The target is the bacterial GTP-binding protein Era, possibly a single domain of it. The binding site centres on strands and their adjoining loops, and offers a mix of nonpolar side chains and exposed backbone.

Target sequence: MTDARIPISIWIDAHLRRLNEIGRGYYILNKGAFAAGTVLVKINLLDGFSHILTQIRDMDGNLGWMNATKEERVAESDADAYIRRAVDRDPDIWVIEVEDREGINPFEGKLIL

Starting binder, a 118-residue nanobody: EVQLVESGGGLVQPGRSLTLSCAASGFTVSSYGMGWYRQAPGKQRELVAAILDDVAFYADSVKGRFTISRDNAKNSIYLQMNSLRPEDTALYYCARHPPSGSKDEGWWGQGTQVTVSS

A model of the two together, with the target as the first chain:
């Protein structure tokens, strides 16, 4: 269970440290609010396409993920446009890009939607 | 004050359709993950459908028969239920999911009964 008392920025940093330890690339595309920003993850498949996932909580408060776009596999130009619009709408969101050829989300939480 | 008011439930014959409505006040539905849940007698409450932004999720038991939608102008969400079966009989709840990045709580409606019977 992700502890709601931990600022989101600290939670993100812990996951990014794990990516560093295994040599996986990542980029912080937007720094959001320190304590309470929503996280958007772009999983770069390294073939010109990406998955875009957004955080959601279930009704019990458990963190999870859902696809942010109707098409699961999104071309890079469309992914960048989606992210730009999302940040314009709410600049407090965190946007993290991770590189993974298999499309694995390294952040904690089930795909619940 | 946050309120979720469900309507549209009723008694229908198998194979028929119903549309459930959920009118929201005190917040903007497009800013939250919204969902429909149901609870049949003797069973746990289960997620039926959810919507965030323009992406919808459905439980396997209702895929192809139910459609969730959102009308931002009416600050409402809907559940179109087609090809109803007796096992769809349940109390249906509208819900606002807790936001991932805030301390706002999840919120439940009072529910609307759907009964599918001959």

Numbering runs sequentially along each chain, without an antibody scheme. At the start, the binder's CDR3 loop lies against target Gln55, Arg57 and Met59, with framework residues Tyr37 and Trp108 also meeting Met59. CDR2 covers a second patch around target Met66 and Leu113.

All complexes here are computed models, and all binding outcomes are predictions drawn from them rather than measurements. Each variant is compared with the reference, meaning the best design so far.

## Variant 1: H97N

Under H97N, predicted affinity for the target goes down sharply. In CDR3, His97 hydrogen-bonds to the backbone of target Arg57 and rests against Met59. Asparagine is shorter and has no ring, so it may be unable to do both jobs, though the variant cannot be placed reliably enough to tell.

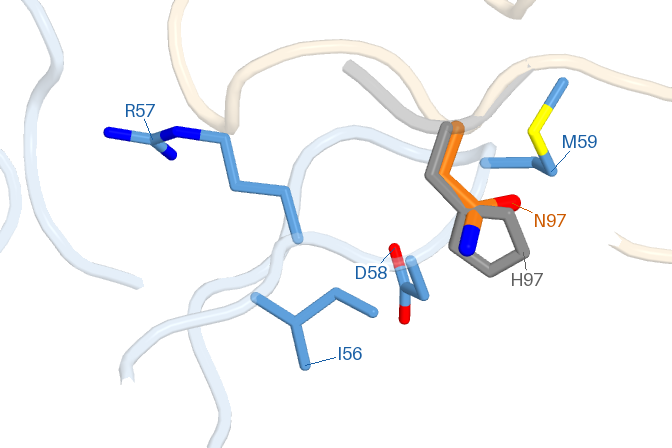
H97N laid onto the reference pose near target Arg57 and Met59, with the old side chain gray, the new one orange and target residues blue. The close-ups each come from a single predicted structure, whose polar contacts are dashed; the discussion ignores those that don't recur across predictions.

## Variant 2: P98L

Where P98L is made, the binder's predicted affinity slips. Pro98 in CDR3 sits against target Arg57 and Met59, whereas the leucine variant yields no trustworthy binding geometry. Proline restricts the backbone, so it plausibly shapes the loop as well as providing contact.

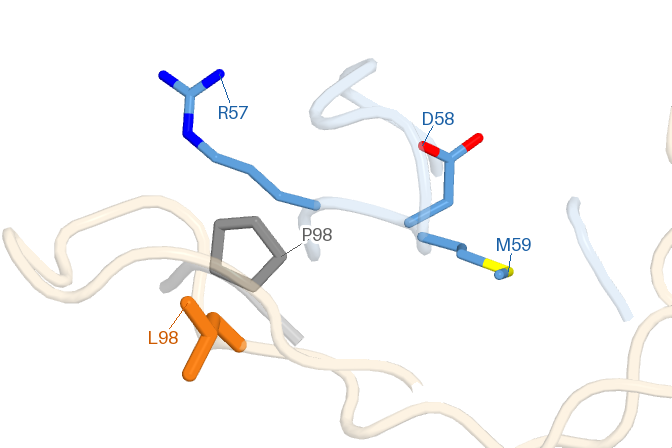
P98L beside target Arg57, Asp58 and Met59.

## Variant 3: H97V

Carrying H97V, the binder is predicted to bind worse than the reference. Valine's side chain cannot reproduce histidine's hydrogen bond to the target Arg57 backbone. That loss may contribute, but the modelled placement is too uncertain to show what valine does instead.

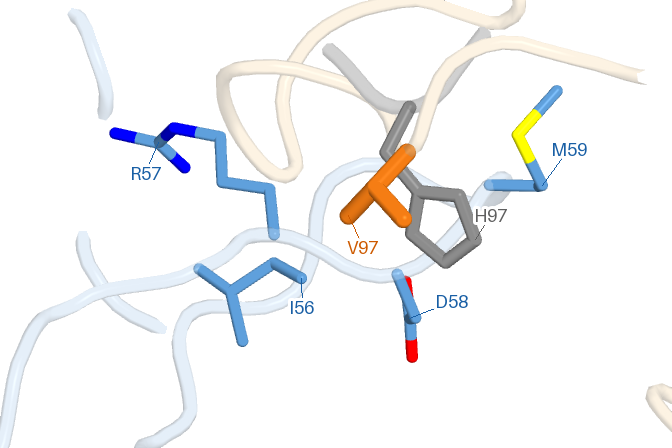
H97V laid onto the reference pose, with target Ile56 through Met59.

## Variant 4: S100A

Following S100A, the modelled complex shows improved binding. This CDR3 residue gives up its hydrogen bond to target Thr38, while keeping its contact with Gln55 and its backbone hydrogen bond to target Arg57. Binder Val55 also loses touch with target Lys70. Burying a hydroxyl means stripping away water, and serine's bond may not repay that cost. S100A is carried forward.

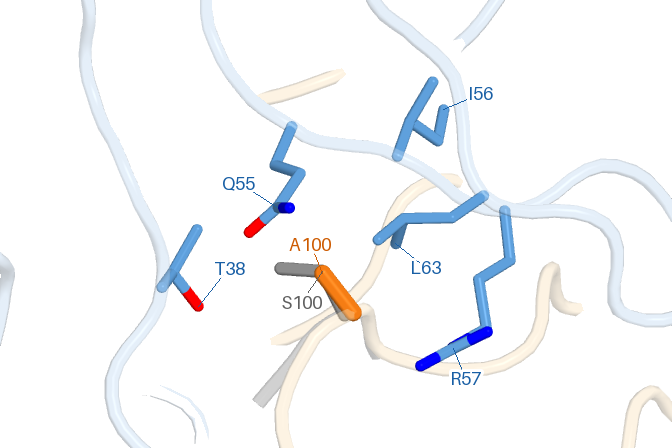
S100A among target Thr38, Gln55 and Arg57.

## Variant 5: H97M

Judged against the reference, H97M confers diminished predicted binding. Methionine touches target Ile56 but lacks histidine's bond to the Arg57 backbone and its contact with Met59. CDR2 contacts change too: binder Leu52 and Val55 leave target Met66, while Phe57 gains it. A flexible nonpolar chain seems an incomplete substitute for the polar ring.

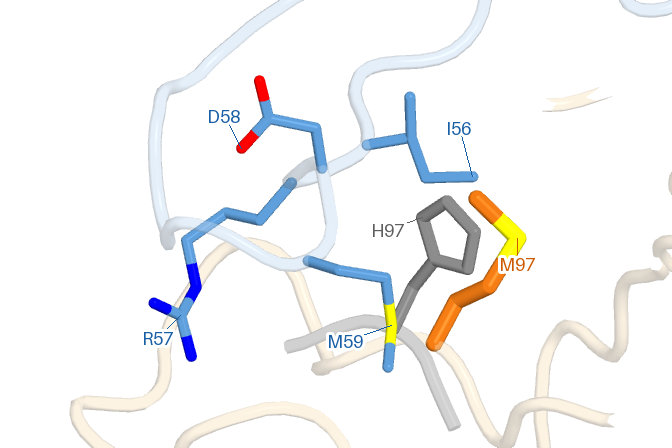
H97M near target Ile56, Arg57 and Met59.

## Variant 6: F57R

The F57R variant is expected to bind the target better. In CDR2, Phe57 contacts target Leu113. Arginine keeps that contact, extends along Met66 and Asn67, and hydrogen-bonds to the backbone of target Thr69 and Lys70. A long chain with a polar tip appears to suit this boundary between nonpolar surface and open backbone, although binder Ala50 and Val55 lose some packing. F57R joins the reference, so both chains now have an Arg57.

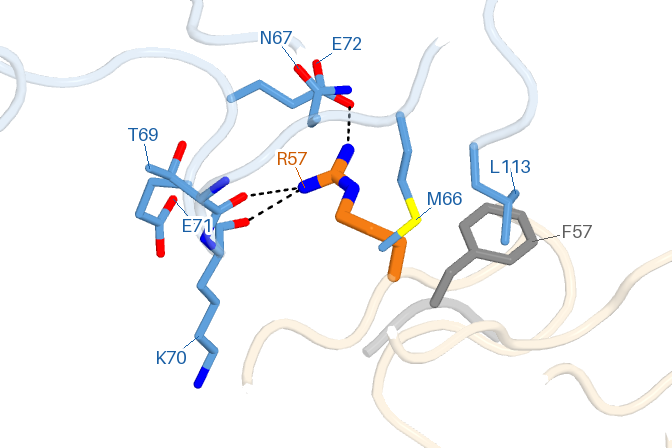
F57R with target Met66, Asn67, Thr69, Lys70 and Leu113.

## Variant 7: H97L+G106W

Under H97L+G106W, computed affinity goes down. Binder Gly106 in CDR3 only grazes target Met59, whereas tryptophan lies along target Arg57, Asp58 and Met59 and bonds to the backbone there. Leu97 keeps contact with target Ile56 but loses histidine's backbone bond and Met59 contact, and the whole binder shifts. Losing histidine is a plausible cause, but the two mutations are not tested separately.

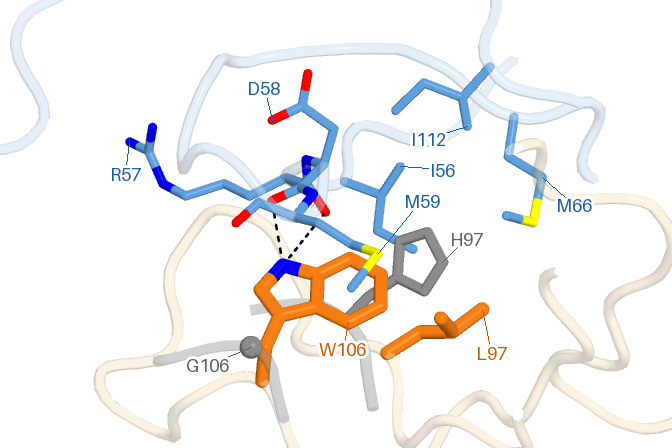
H97L+G106W around target Ile56, Arg57, Asp58 and Met59.

## Variant 8: A50I

Where A50I is made, predicted affinity climbs. Ala50 in CDR2 scarcely reaches target Met66 and Leu113, while isoleucine meets both, along with Ile56. The larger branched side chain probably fills a hydrophobic gap, outweighing the loss of binder Arg57's bond to the target Thr69 backbone. A50I is kept.

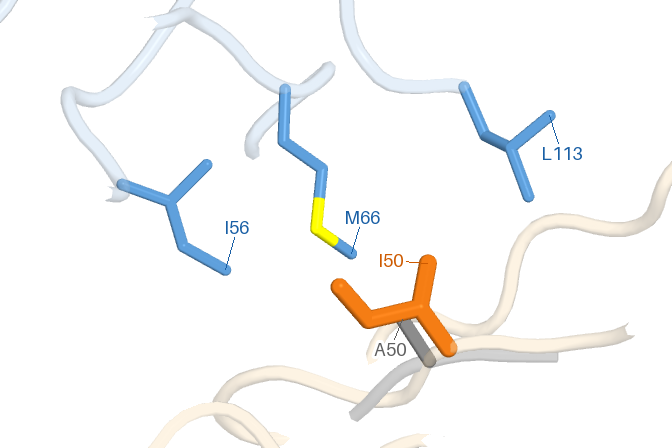
A50I facing target Ile56, Met66 and Leu113.

## Variant 9: I50A+R57Y

Carrying I50A+R57Y, the binder is predicted to bind far worse than the reference. Alanine at position 50 retains target Leu113 but gives up Ile56 and Met66. In the current reference, binder Arg57 forms a salt bridge with target Glu72 and bonds to the Leu113 backbone. Tyrosine loses both and bonds to the Asn67 backbone instead. Undoing A50I probably explains part of the drop, while tyrosine's own share is not isolated.

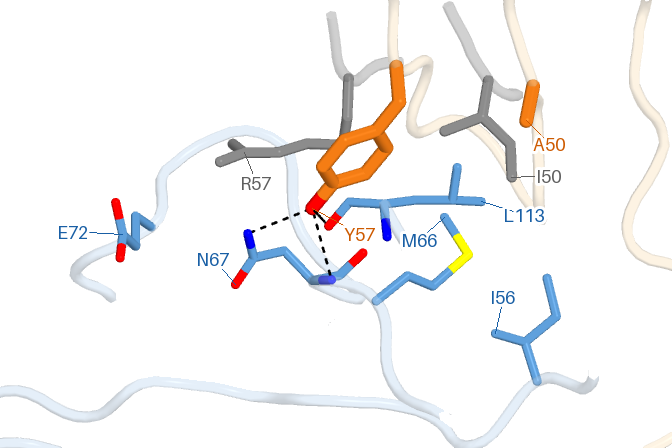
I50A+R57Y with target Ile56, Met66, Asn67, Glu72 and Leu113.

## Variant 10: Y58L

Following Y58L, the modelled complex shows essentially unchanged binding. Either side chain at this CDR2 position merely brushes target Leu113, which suggests a peripheral role. Elsewhere, binder Leu47 gains contact with target Ile112, and binder Pro99 loses its backbone bond to target Arg57. The reference keeps Tyr58.

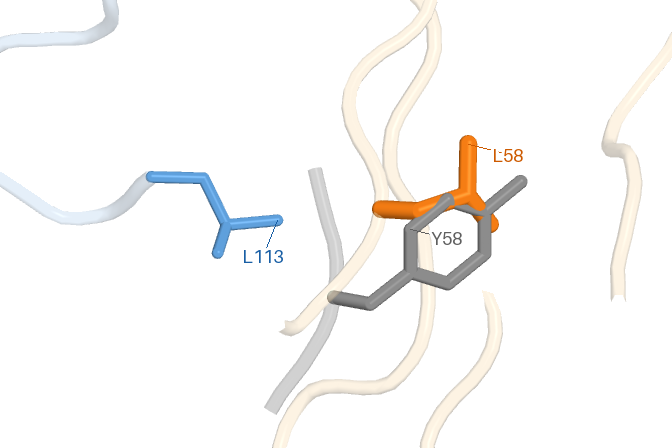
Y58L beside target Leu113.

## Variant 11: H97M+K103G

Judged against the reference, H97M+K103G confers no clear change in predicted binding. Met97 touches target Met59 but loses histidine's backbone bond and Ile56 contact. In CDR3, Lys103 holds a positive charge near target Arg5, whereas glycine makes no lasting contact. Since H97M alone is unfavorable in an earlier background, relief of charge repulsion may be offsetting its cost. Neither mutation is carried forward.

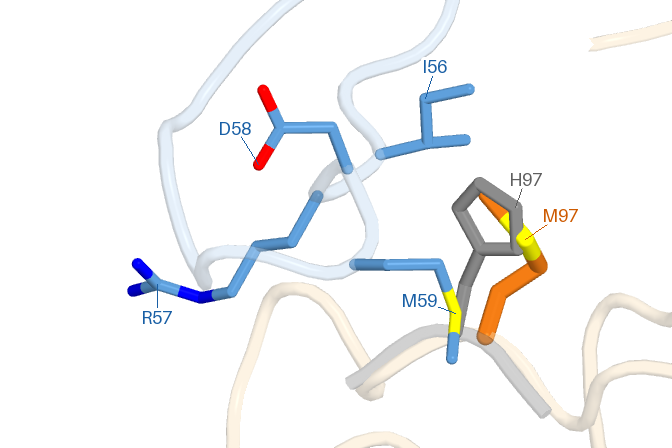
H97M alongside target Ile56 through Met59.

## Variant 12: V55E

The V55E variant is expected to bind about as well as the reference. In CDR2, Val55 contacts target Met66, Ala68 and Thr69. Glutamate trades Met66 for Lys70 and hydrogen-bonds to that residue's backbone. The polar gain may simply balance the lost nonpolar contact, and Val55 stays.

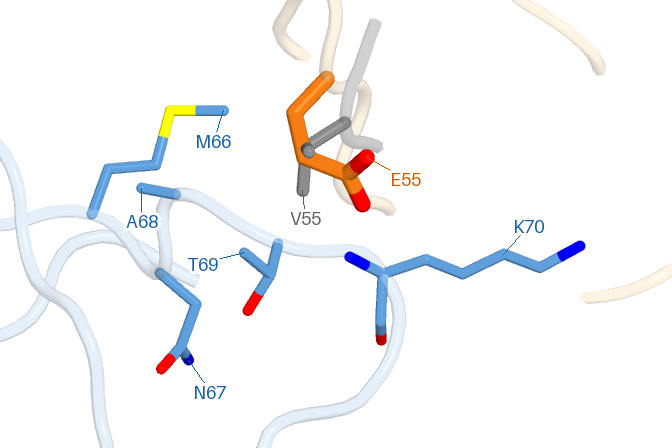
V55E along target Met66 through Lys70.

## Variant 13: G33A+S102G

Under G33A+S102G, predicted affinity goes up. Gly33 in CDR1 lightly touches target Ile56, and alanine has no consistent contact. In CDR3, the backbone hydrogen bond of residue 102 moves from target Arg57 to Arg5. Target Ile56 now meets binder Ala100 in place of Ile50, Leu52 and His97. Glycine may let the loop settle differently, but neither mutation can be credited alone. Both enter the reference.

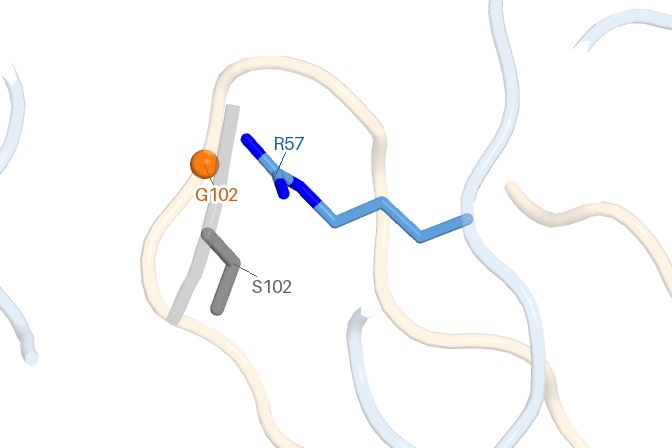
S102G near target Arg57.

## Variant 14: P98V

Where P98V is made, computed affinity slips. Valine keeps proline's contact with target Arg57 but exchanges Met59 for Gly61. Together with P98L, this suggests that nonpolar character is not enough here, and that the shape or rigidity of the ring matters.

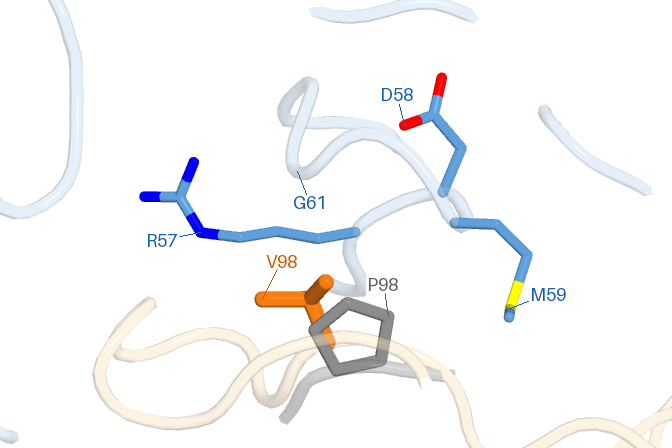
P98V with target Arg57, Met59 and Gly61.

## Variant 15: L52I

Carrying L52I, the binder is predicted to bind worse than the reference. Both isomers contact target Met66 from CDR2, so the contacts do not explain the result. Isoleucine branches closer to the backbone and may fit less comfortably.

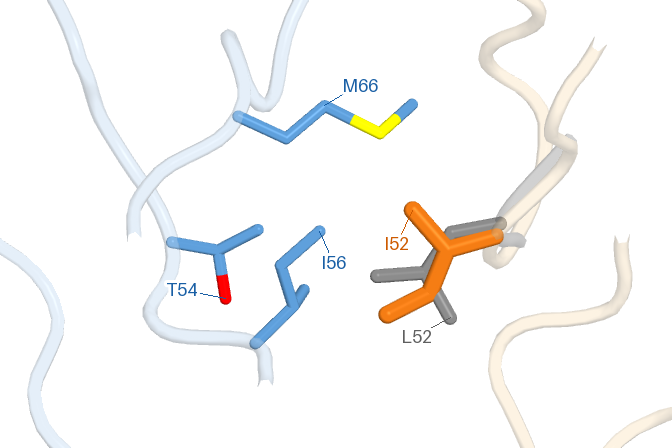
L52I near target Thr54, Ile56 and Met66.

## Variant 16: R57K

Following R57K, the modelled complex shows about the same binding. Lysine preserves the binder's contacts with target Met66, Asn67 and Leu113 but loses the salt bridge to Glu72. That bridge therefore seems dispensable when a long, positively charged side chain remains. The reference keeps arginine.

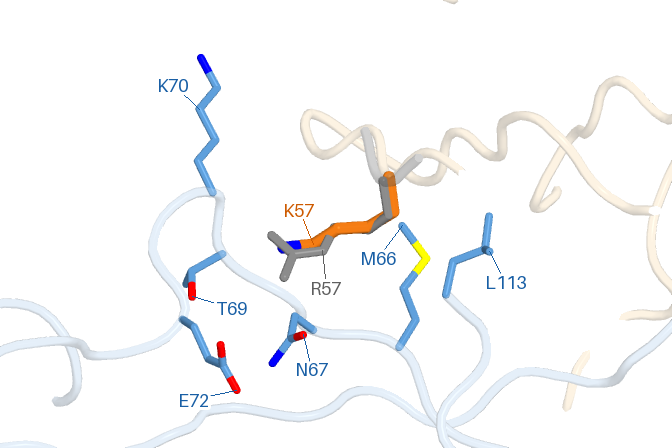
R57K with target Met66, Asn67, Glu72 and Leu113.

## The resulting design

The best design overall is variant 13, which carries G33A+A50I+F57R+S100A+S102G. It is predicted to bind far better than the start, and its interface is modelled with confidence.

Final sequence: EVQLVESGGGLVQPGRSLTLSCAASGFTVSSYAMGWYRQAPGKQRELVAIILDDVARYADSVKGRFTISRDNAKNSIYLQMNSLRPEDTALYYCARHPPAGGKDEGWWGQGTQVTVSS

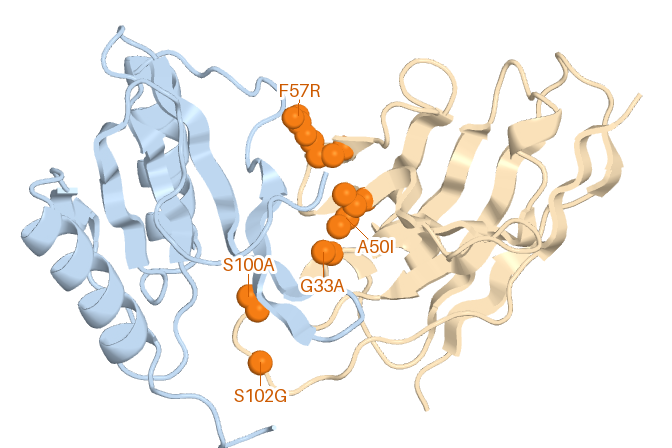
The final complex, with the target pale blue, the binder pale orange and side chains that differ from the start as orange spheres.

## What this target wants

Around target Arg57 and Met59, the predictions favor binder His97, which combines packing with a hydrogen bond to the target backbone, followed by a rigid Pro98 and a small, nonpolar Ala100. Binder Tyr37, Ala95 and Trp108 also surround Met59, though no variant tests them. Ala33 and Gly102 are favored as a pair.

Around target Met66 and Leu113, the predictions favor the hydrophobic bulk of isoleucine at binder position 50, leucine at 52, and a long cationic side chain, arginine or lysine, at 57. Positions 55 and 58 tolerate the substitutions tried. The models argue against replacing His97 or Pro98, exchanging Leu52 for isoleucine, or combining a small residue at 50 with an aromatic one at 57.